# Redesigning a minibinder for a Vibrio GGDEF domain protein

The target is a GGDEF domain-containing protein from an unclassified Vibrio.

Target sequence: ELTGCYSRFKGNQLIEQQIQRAQPFTLLYIDLDGFKAVNDEFGHDAGDKVLQITAQRILHLLDDGQFATRIGGDEVILCLPNIEDTKELEQFQSFLQHACRAPMFIHFQNVHIGLSVGLARFPHEGSCSDSLIQHADQMMYLTKRSRT

Starting binder: SLQEALEAVARRVAKERGFSPPKQMILFENELAALLARIDPETGRRVYRPVTVYPDENGEIRVRDN

This is the structural model for those sequences.
């Protein structure tokens, strides 16, 4: 509710409905880079503001039929129906990451966060909600580990 | 204002390129990033085209892709 994203339970229901329609879609598993550092340095009130602002930026990028689910403190899943082309997904992801890196003015400081993103395409990378989420999470984690 | 001018150009470019008016626009340091989106009528697939709208060194508003 703070973020305006669906709950994990409702988001899973909606993803399963997409699967039942047998229409392709893509999940993006998103983790906020630097979120723990914001909480540690500026306190949990600042972290809550970062989450709220980041969620609003994400939600404003979504079109009709697309939705977002918050599944953890700093983890969000996007469901993008009717897009599976690698080039189009790269354009969307690049813009999403750029938009979310815009500075936030919190507690008299400019705060920056980044996003780590992993993808899973239905039906190619999973046949149910849990397996798609697990695949996207694994891809997101590999992206994080490849950074230096 | 500069923001209003950049947004107007982004909307004009969207119309010229066959996209709906963008709702995804972010102003950052005098540059406006906009995500143009449409459904390709032949394939039914979503198409994204990010653009940046900015004033050049002479104050002329320009558009660049990506």
């Amino acid at each position: 509710e703070l973020t305006g994203c669906y709950s994990r339970f409702k988001g899973n229901q909606l993803i399963e409905q997409q699967i039942q329609r047998a229409q392709p879609f893509t999940l993006l598993y998103i983790d906020l880079d630097g979120f723990k550092a914001v909480n540690d340095e500026f306190g949990h009130d600042a972290g809550d503001k970062v989450l709220q602002i980041t969620a609003q930026r994400i939600l404003h990028l979504l079109d009709d039929g697309q939705f977002a689910t918050r599944i953890g403190g700093d983890e969000v899943i996007l469901c993008l129906p009717n897009i599976e082309d690698t080039k189009e997904l790269e354009q969307f992801q690049s813009f999403l990451q750029h938009a979310c890196r815009a500075p936030m003015f919190i507690h008299f400081q400019n705060v920056h966060i980044g996003l780590s993103v992993g993808l899973a395409r239905f039906p190619h990378e999973g046949s149910c909600s849990d397996s798609l989420i697990q695949h996207a999470d694994q891809m997101m984690y590999l992206t994080k580990r490849s950074r230096t | 204002s500069l923001q209003e001018a950049l947004e107007a150009v982004a909307r004009r470019v969207a119309k010229e390129r066959g996209f709906s008016p963008p709702k995804q626009m972010i102003l950052f340091e005098n540059e406006l990033a906009a995500l143009l989106a449409r459904i390709d009528p032949e394939t039914g697939r979503r198409v994204y085209r990010p653009v940046t709208v900015y004033p050049d060194e002479n104050g002329e508003i320009r558009v660049r892709d990506n």

All structures here are computed, so every effect on binding is a prediction, not a measurement.

## Design 1: Q24L + R46M

The binder's loop residue Gln24 rests against the target's Leu61 and hydrogen bonds to its backbone. Arg46, on the binder's third strand, forms a salt bridge with target Asp63.

The predicted verdict is stabilizing, and this design becomes the running best. Leu24 makes a backbone hydrogen bond to target His60. Met46 gives up the salt bridge but lies against target Asp63 and Ile83, with a backbone-to-backbone hydrogen bond to Asn82. Binder Lys23 also loses its salt bridge to Asp63, while Met25 gains contact with target Arg57 and Ala99. Added nonpolar contact may outweigh the lost charge pairs, though neither substitution can be credited alone.

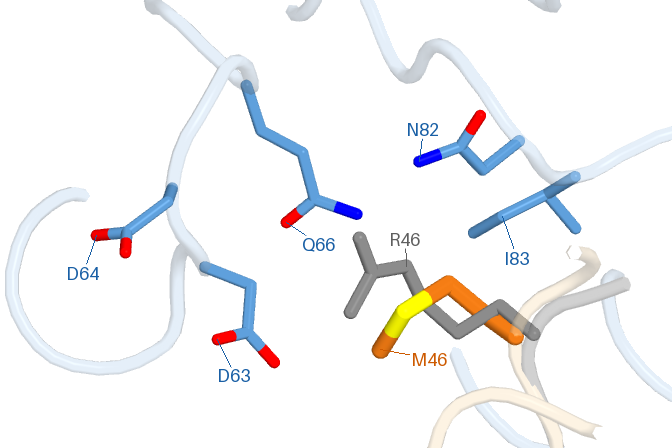
R46M near target Asp63, Asn82 and Ile83, with the old side chain in gray, the new one in orange and target residues in blue. Here and below, any dashes link polar atoms that lie close in one sampled model; the discussion ignores those that don't recur across predictions.

## Design 2: A33G + M46L + R49H

Ala33, on the binder's second strand, touches target Phe95. Met46 sits against target Asp63 and Ile83, and binder Arg49 pairs with target Glu88.

The binder bearing these substitutions is predicted to underperform the running best by a wide margin, and no reliable bound arrangement emerges. Glycine removes a methyl group and tends to loosen strands, leucine is less adaptable than methionine, and histidine is short and mostly uncharged. Any of these could be responsible.

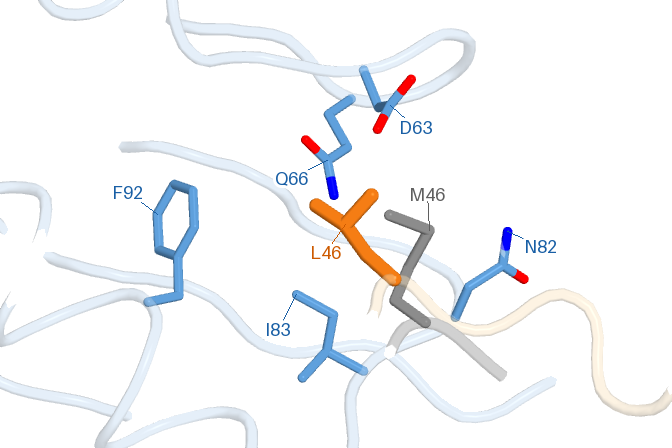
M46L laid onto the earlier design's pose, near target Asp63, Asn82 and Ile83.

## Design 3: A37L + Y48V

The binder's Ala37, on the second strand, only grazes target Asp63. Its Tyr48, on the third, nestles against target Ile83, Glu88 and Phe92, hydrogen bonds to Gln66, and makes a backbone hydrogen bond to Glu88.

This sequence is expected to bind much more loosely, and its placement on the target is uncertain. Valine has neither tyrosine's ring nor its hydroxyl, so it probably leaves this site underfilled. A bulky leucine beside Asp63 could also contribute.

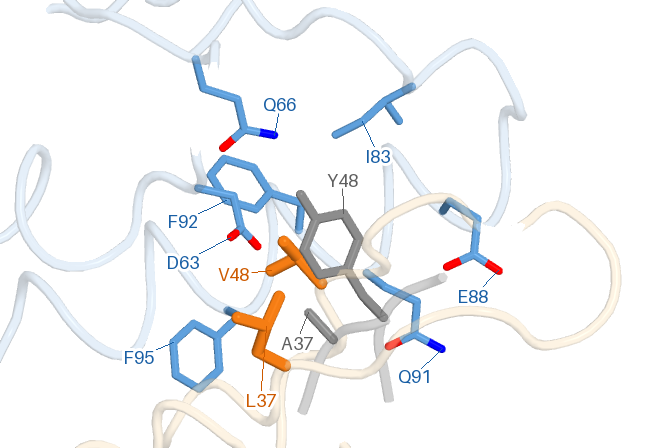
Y48V and A37L laid onto the earlier design's pose, near target Asp63, Gln66, Ile83 and Phe92.

## Design 4: R45I

Arg45, on the binder's third strand, leans on target Asn82 and forms a salt bridge with Glu84.

Predicted affinity falls sharply relative to the running best, with no convincing docked structure. Since this substitution comes alone, the loss belongs to position 45. Isoleucine cannot pair with a carboxylate, which suggests that a long, positive side chain matters here.

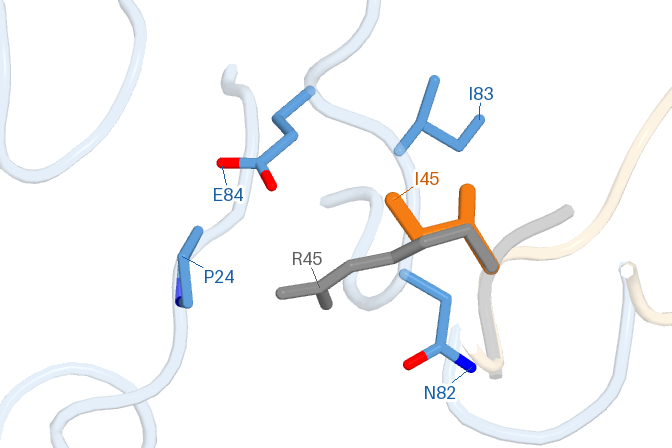
R45I laid onto the earlier design's pose, near target Asn82, Ile83 and Glu84.

## Design 5: L35M + Y48F

The binder's Leu35, on the second strand, presses against target Phe92 and Phe95. Its Tyr48 also touches Phe92 and hydrogen bonds to target Gln66.

The computed verdict is strongly destabilizing, and the binder finds no dependable position. Both substitutions look conservative, but phenylalanine lacks the hydroxyl suited to Gln66, and the more flexible methionine may fit the aromatic patch less snugly. Their effects cannot be separated.

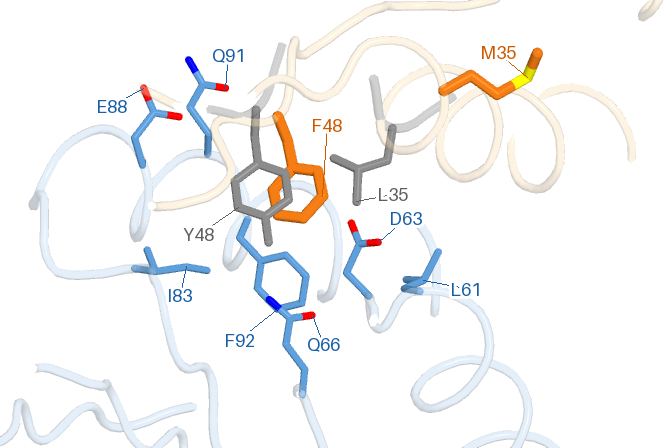
Y48F and L35M laid onto the earlier design's pose, near target Leu61, Gln66, Ile83 and Phe92.

## Design 6: P50Y

Pro50, on the binder's third strand, contacts Gln91 and Phe95 on a target helix.

The binder bearing P50Y is predicted to outperform the running best by a large margin, and it takes over that role. Tyr50 lies along target Ser94, Phe95 and His98, hydrogen bonds to His98, and makes a backbone hydrogen bond to Gln91. The binder's terminal Asn66 gains a backbone hydrogen bond to Gln91 too, while Leu24 loses its bond to His60 and Leu27 its packing on His98. Tyrosine likely helps by covering more of the helix and by supplying the backbone NH that proline lacks.

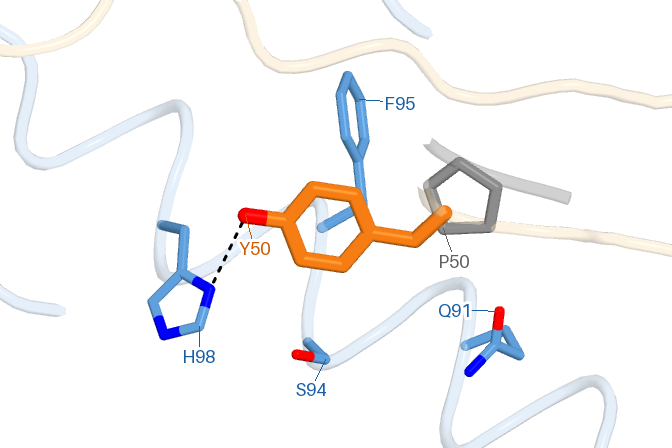
P50Y beside target Gln91, Ser94, Phe95 and His98.

## Design 7: A33Y + A34E + R45N

The binder's Ala33 rests on target Phe95, which Ala34 only brushes. Binder Arg45 pairs with target Glu84.

This sequence is predicted to bind far more loosely, and the modeled complex is unreliable. Neutral asparagine cannot keep the salt bridge, echoing R45I. Tyrosine and glutamate may also be too large for these positions near Phe95.

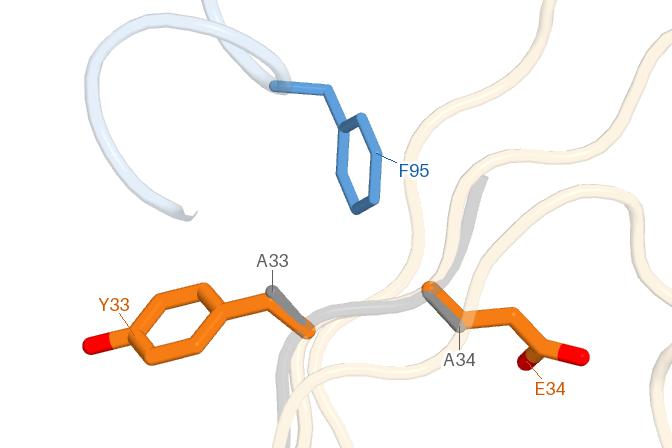
A33Y and A34E laid onto the earlier design's pose, near target Phe95.

## Design 8: K23R + L35V + V47A

The binder's loop residue Lys23 touches target Leu61 and hydrogen bonds to the backbone of Leu62. Binder Leu35 contacts target Phe92 and Phe95, while Val47, on the third strand, has only marginal contact with Glu88.

Computed affinity decreases steeply, and the binder shifts on the target. Arg23 keeps the hydrogen bond and adds a salt bridge to Asp63, and Ala47 remains peripheral. Val35 touches Leu61 and Phe95 but no longer Phe92. Binder Met46 loses its hold on target Asn82 and Ile83, and Tyr48 its bond to Gln66. The new contacts apparently cannot make up for an unseated third strand.

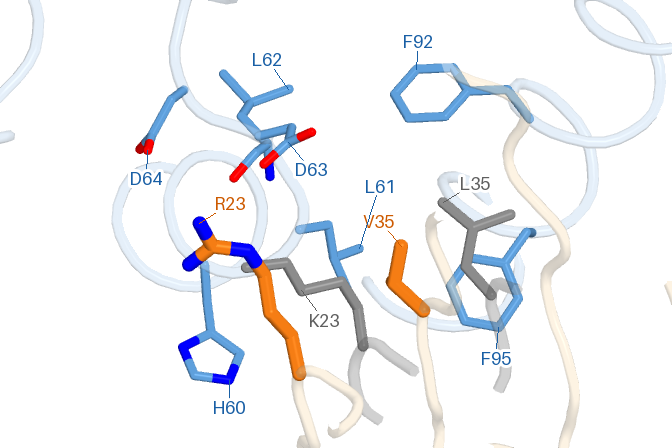
K23R and L35V near target Leu61, Leu62, Asp63, Phe92 and Phe95.

## Design 9: R49Y

Arg49, on the binder's third strand, forms a salt bridge with target Glu88 but also sits near the like-charged Lys87.

The change is predicted to be strongly destabilizing. Tyr49 merely skims target Gln91. The pairing with Glu88 thus seems to be worth much more than any relief from repulsion by Lys87.

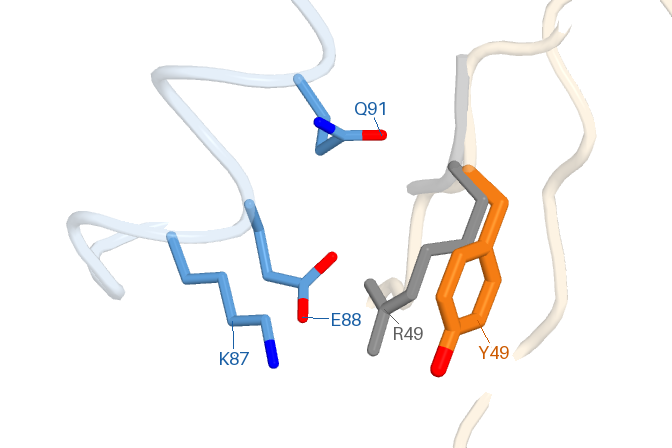
R49Y near target Lys87, Glu88 and Gln91.

## Design 10: L27Y + Y48F + Y50M

Leu27, on the binder's first strand, lightly touches target His98 and Ala99. The binder's Tyr48 and Tyr50 hydrogen bond to target Gln66 and His98, respectively, and pack against Phe92 and Phe95.

In the prediction, this binder falls far short of the running best and has no well-defined placement. Removing both hydroxyls and the ring at position 50 is a plausible cause, though the larger residue at 27 may share the blame.

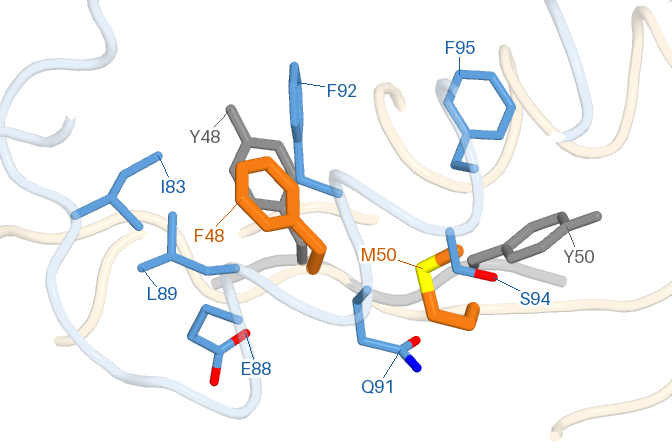
Y48F and Y50M laid onto the earlier design's pose, near target Ile83, Phe92, Ser94 and Phe95.

## Design 11: L27M + R49L + Y50V

The binder's Leu27 sits at the fringe of target His98 and Ala99, Arg49 pairs with Glu88, and Tyr50 spans Ser94, Phe95 and His98.

The sequence is expected to hold the target much more loosely. Met27 makes no lasting contact, and Leu49 hardly reaches target Gln91. Val50 touches Gln91 and Phe95, as proline did. The design probably suffers both from the missing salt bridge and from giving back what tyrosine added.

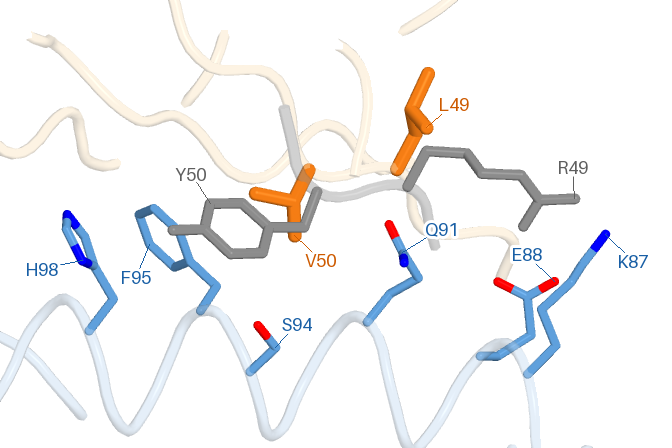
Y50V and R49L near target Glu88, Gln91, Phe95 and His98.

## Design 12: L27F

The binder's Leu27 makes only glancing contact with target His98 and Ala99.

Predicted affinity drops greatly, and no trustworthy complex forms. Such slight contacts do not explain the result. An aromatic ring here might crowd the interface or disturb the binder's own fold.

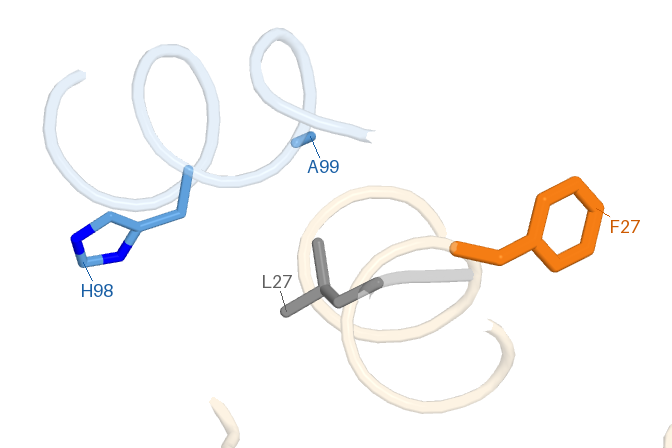
L27F laid onto the earlier design's pose, near target His98 and Ala99.

## Design 13: F28Y

Phe28, on the binder's first strand, rests on Pro103 in a target loop.

The predicted verdict is roughly neutral, so the running best stays in place. Tyr28 has no persistent contact with the target, which suggests that the ring's packing on Pro103 contributes little.

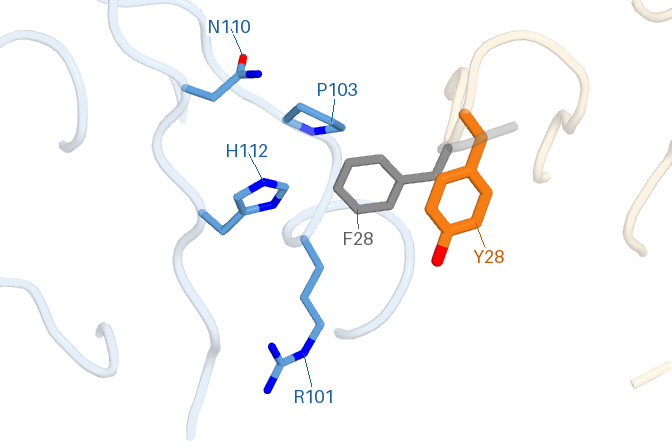
F28Y near target Arg101, Pro103, Asn110 and His112.

## Design 14: A34M

Ala34, on the binder's second strand, only brushes target Phe95.

The binder bearing A34M is computed to do far worse than the running best. Met34 still hardly touches Phe95, but neighboring Leu35 loses its packing on target Phe92 and Phe95, and Met46 its backbone bond to Asn82. Binder Leu24 and Met25 gain contacts around target His60 and Leu61. The damage looks indirect, as though the larger side chain alters how the strands sit.

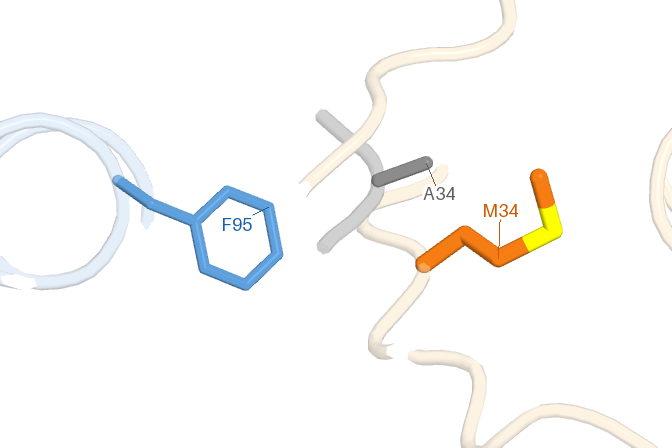
A34M near target Phe95.

## Design 15: K23L + L35F + Y50F

The binder's Lys23 touches target Leu61 and hydrogen bonds to the Leu62 backbone. Binder Leu35 contacts Phe92 and Phe95, and Tyr50 lies along the same target helix, hydrogen bonding to Gln91 and His98.

This sequence is predicted to bind much less tightly. Leu23 keeps only the Leu61 contact, Phe35 only Phe95, and Phe50 only its packing on His98. Despite some new packing by binder Leu24 and Ile26, the greasier surface seems a poor trade for the lost hydrogen bonds and Phe92 contact.

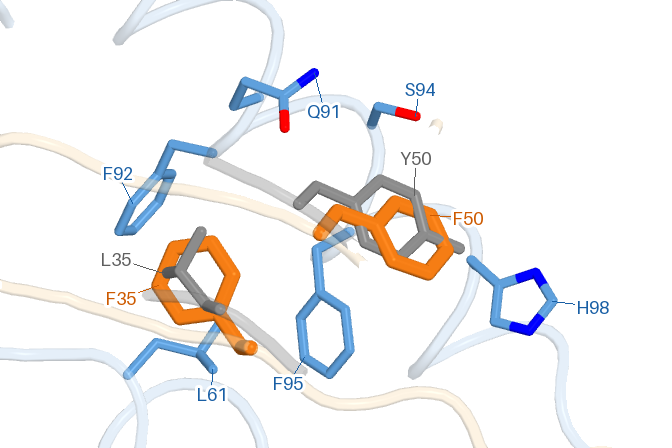
Y50F and L35F near target Gln91, Phe92, Phe95 and His98.

## Design 16: S20K + L27Q + F28M

The binder's loop residue Ser20 has no stable contact with the target. Its Leu27 grazes target His98 and Ala99, and Phe28 rests on Pro103.

Predicted affinity increases, making this the new running best. Lys20 forms a salt bridge with target Asp63, and Met28 reaches His98 and Ala102 as well as Pro103. Gln27 makes no lasting target contact. The added charge pair and the flexible methionine's wider reach are both plausible reasons, but neither is tested alone.

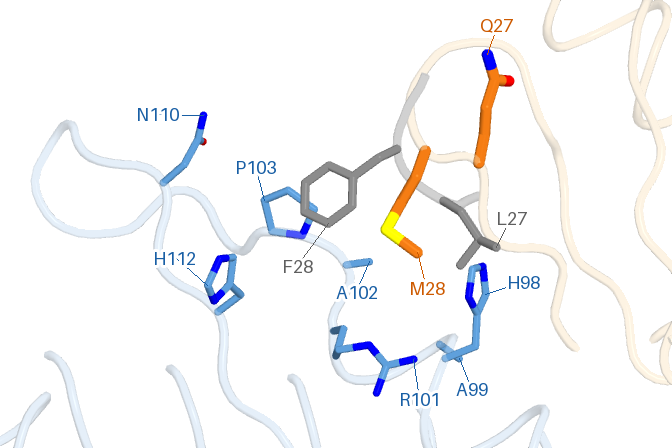
F28M and L27Q near target His98, Ala99, Ala102 and Pro103.

## The overall best

Design 16 is the best overall, carrying S20K + Q24L + L27Q + F28M + R46M + P50Y. It is predicted to bind far better than the starting binder, with a confidently modeled interface.

Final binder: SLQEALEAVARRVAKERGFKPPKLMIQMENELAALLARIDPETGRMVYRYVTVYPDENGEIRVRDN

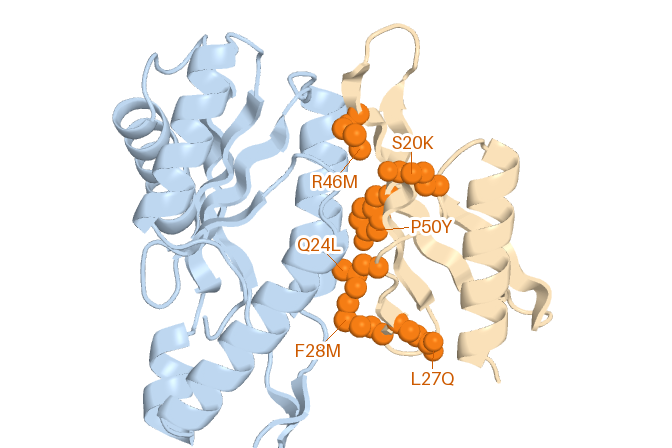
The final complex, with the target in pale blue, the binder in pale orange and the side chains that differ from the start as orange spheres.

## What this target wants

The predictions favor a binder anchored by its third strand. The clearest single gain is tyrosine at position 50, lying along target Ser94, Phe95 and His98. Arginines at binder positions 45 and 49 pair with target Glu84 and Glu88, and an uncharged replacement at either is costly even on its own.

The favored core has binder Met46 against target Ile83, Tyr48 between Gln66 and Phe92, and Leu35 on Leu61, Phe92 and Phe95. Every design replacing these fares much worse, though always with other substitutions present. At the edges, the best design uses binder Lys20 and Lys23 to meet target Asp63, Leu24 against Arg57 and Phe95, and Met28 across His98, Ala102 and Pro103.

The predictions argue against removing the charges at 45 and 49, replacing the tyrosines at 48 and 50, enlarging Ala34 or putting an aromatic ring at 27. Even a binder position that hardly touches the target can be sensitive to a bulkier side chain.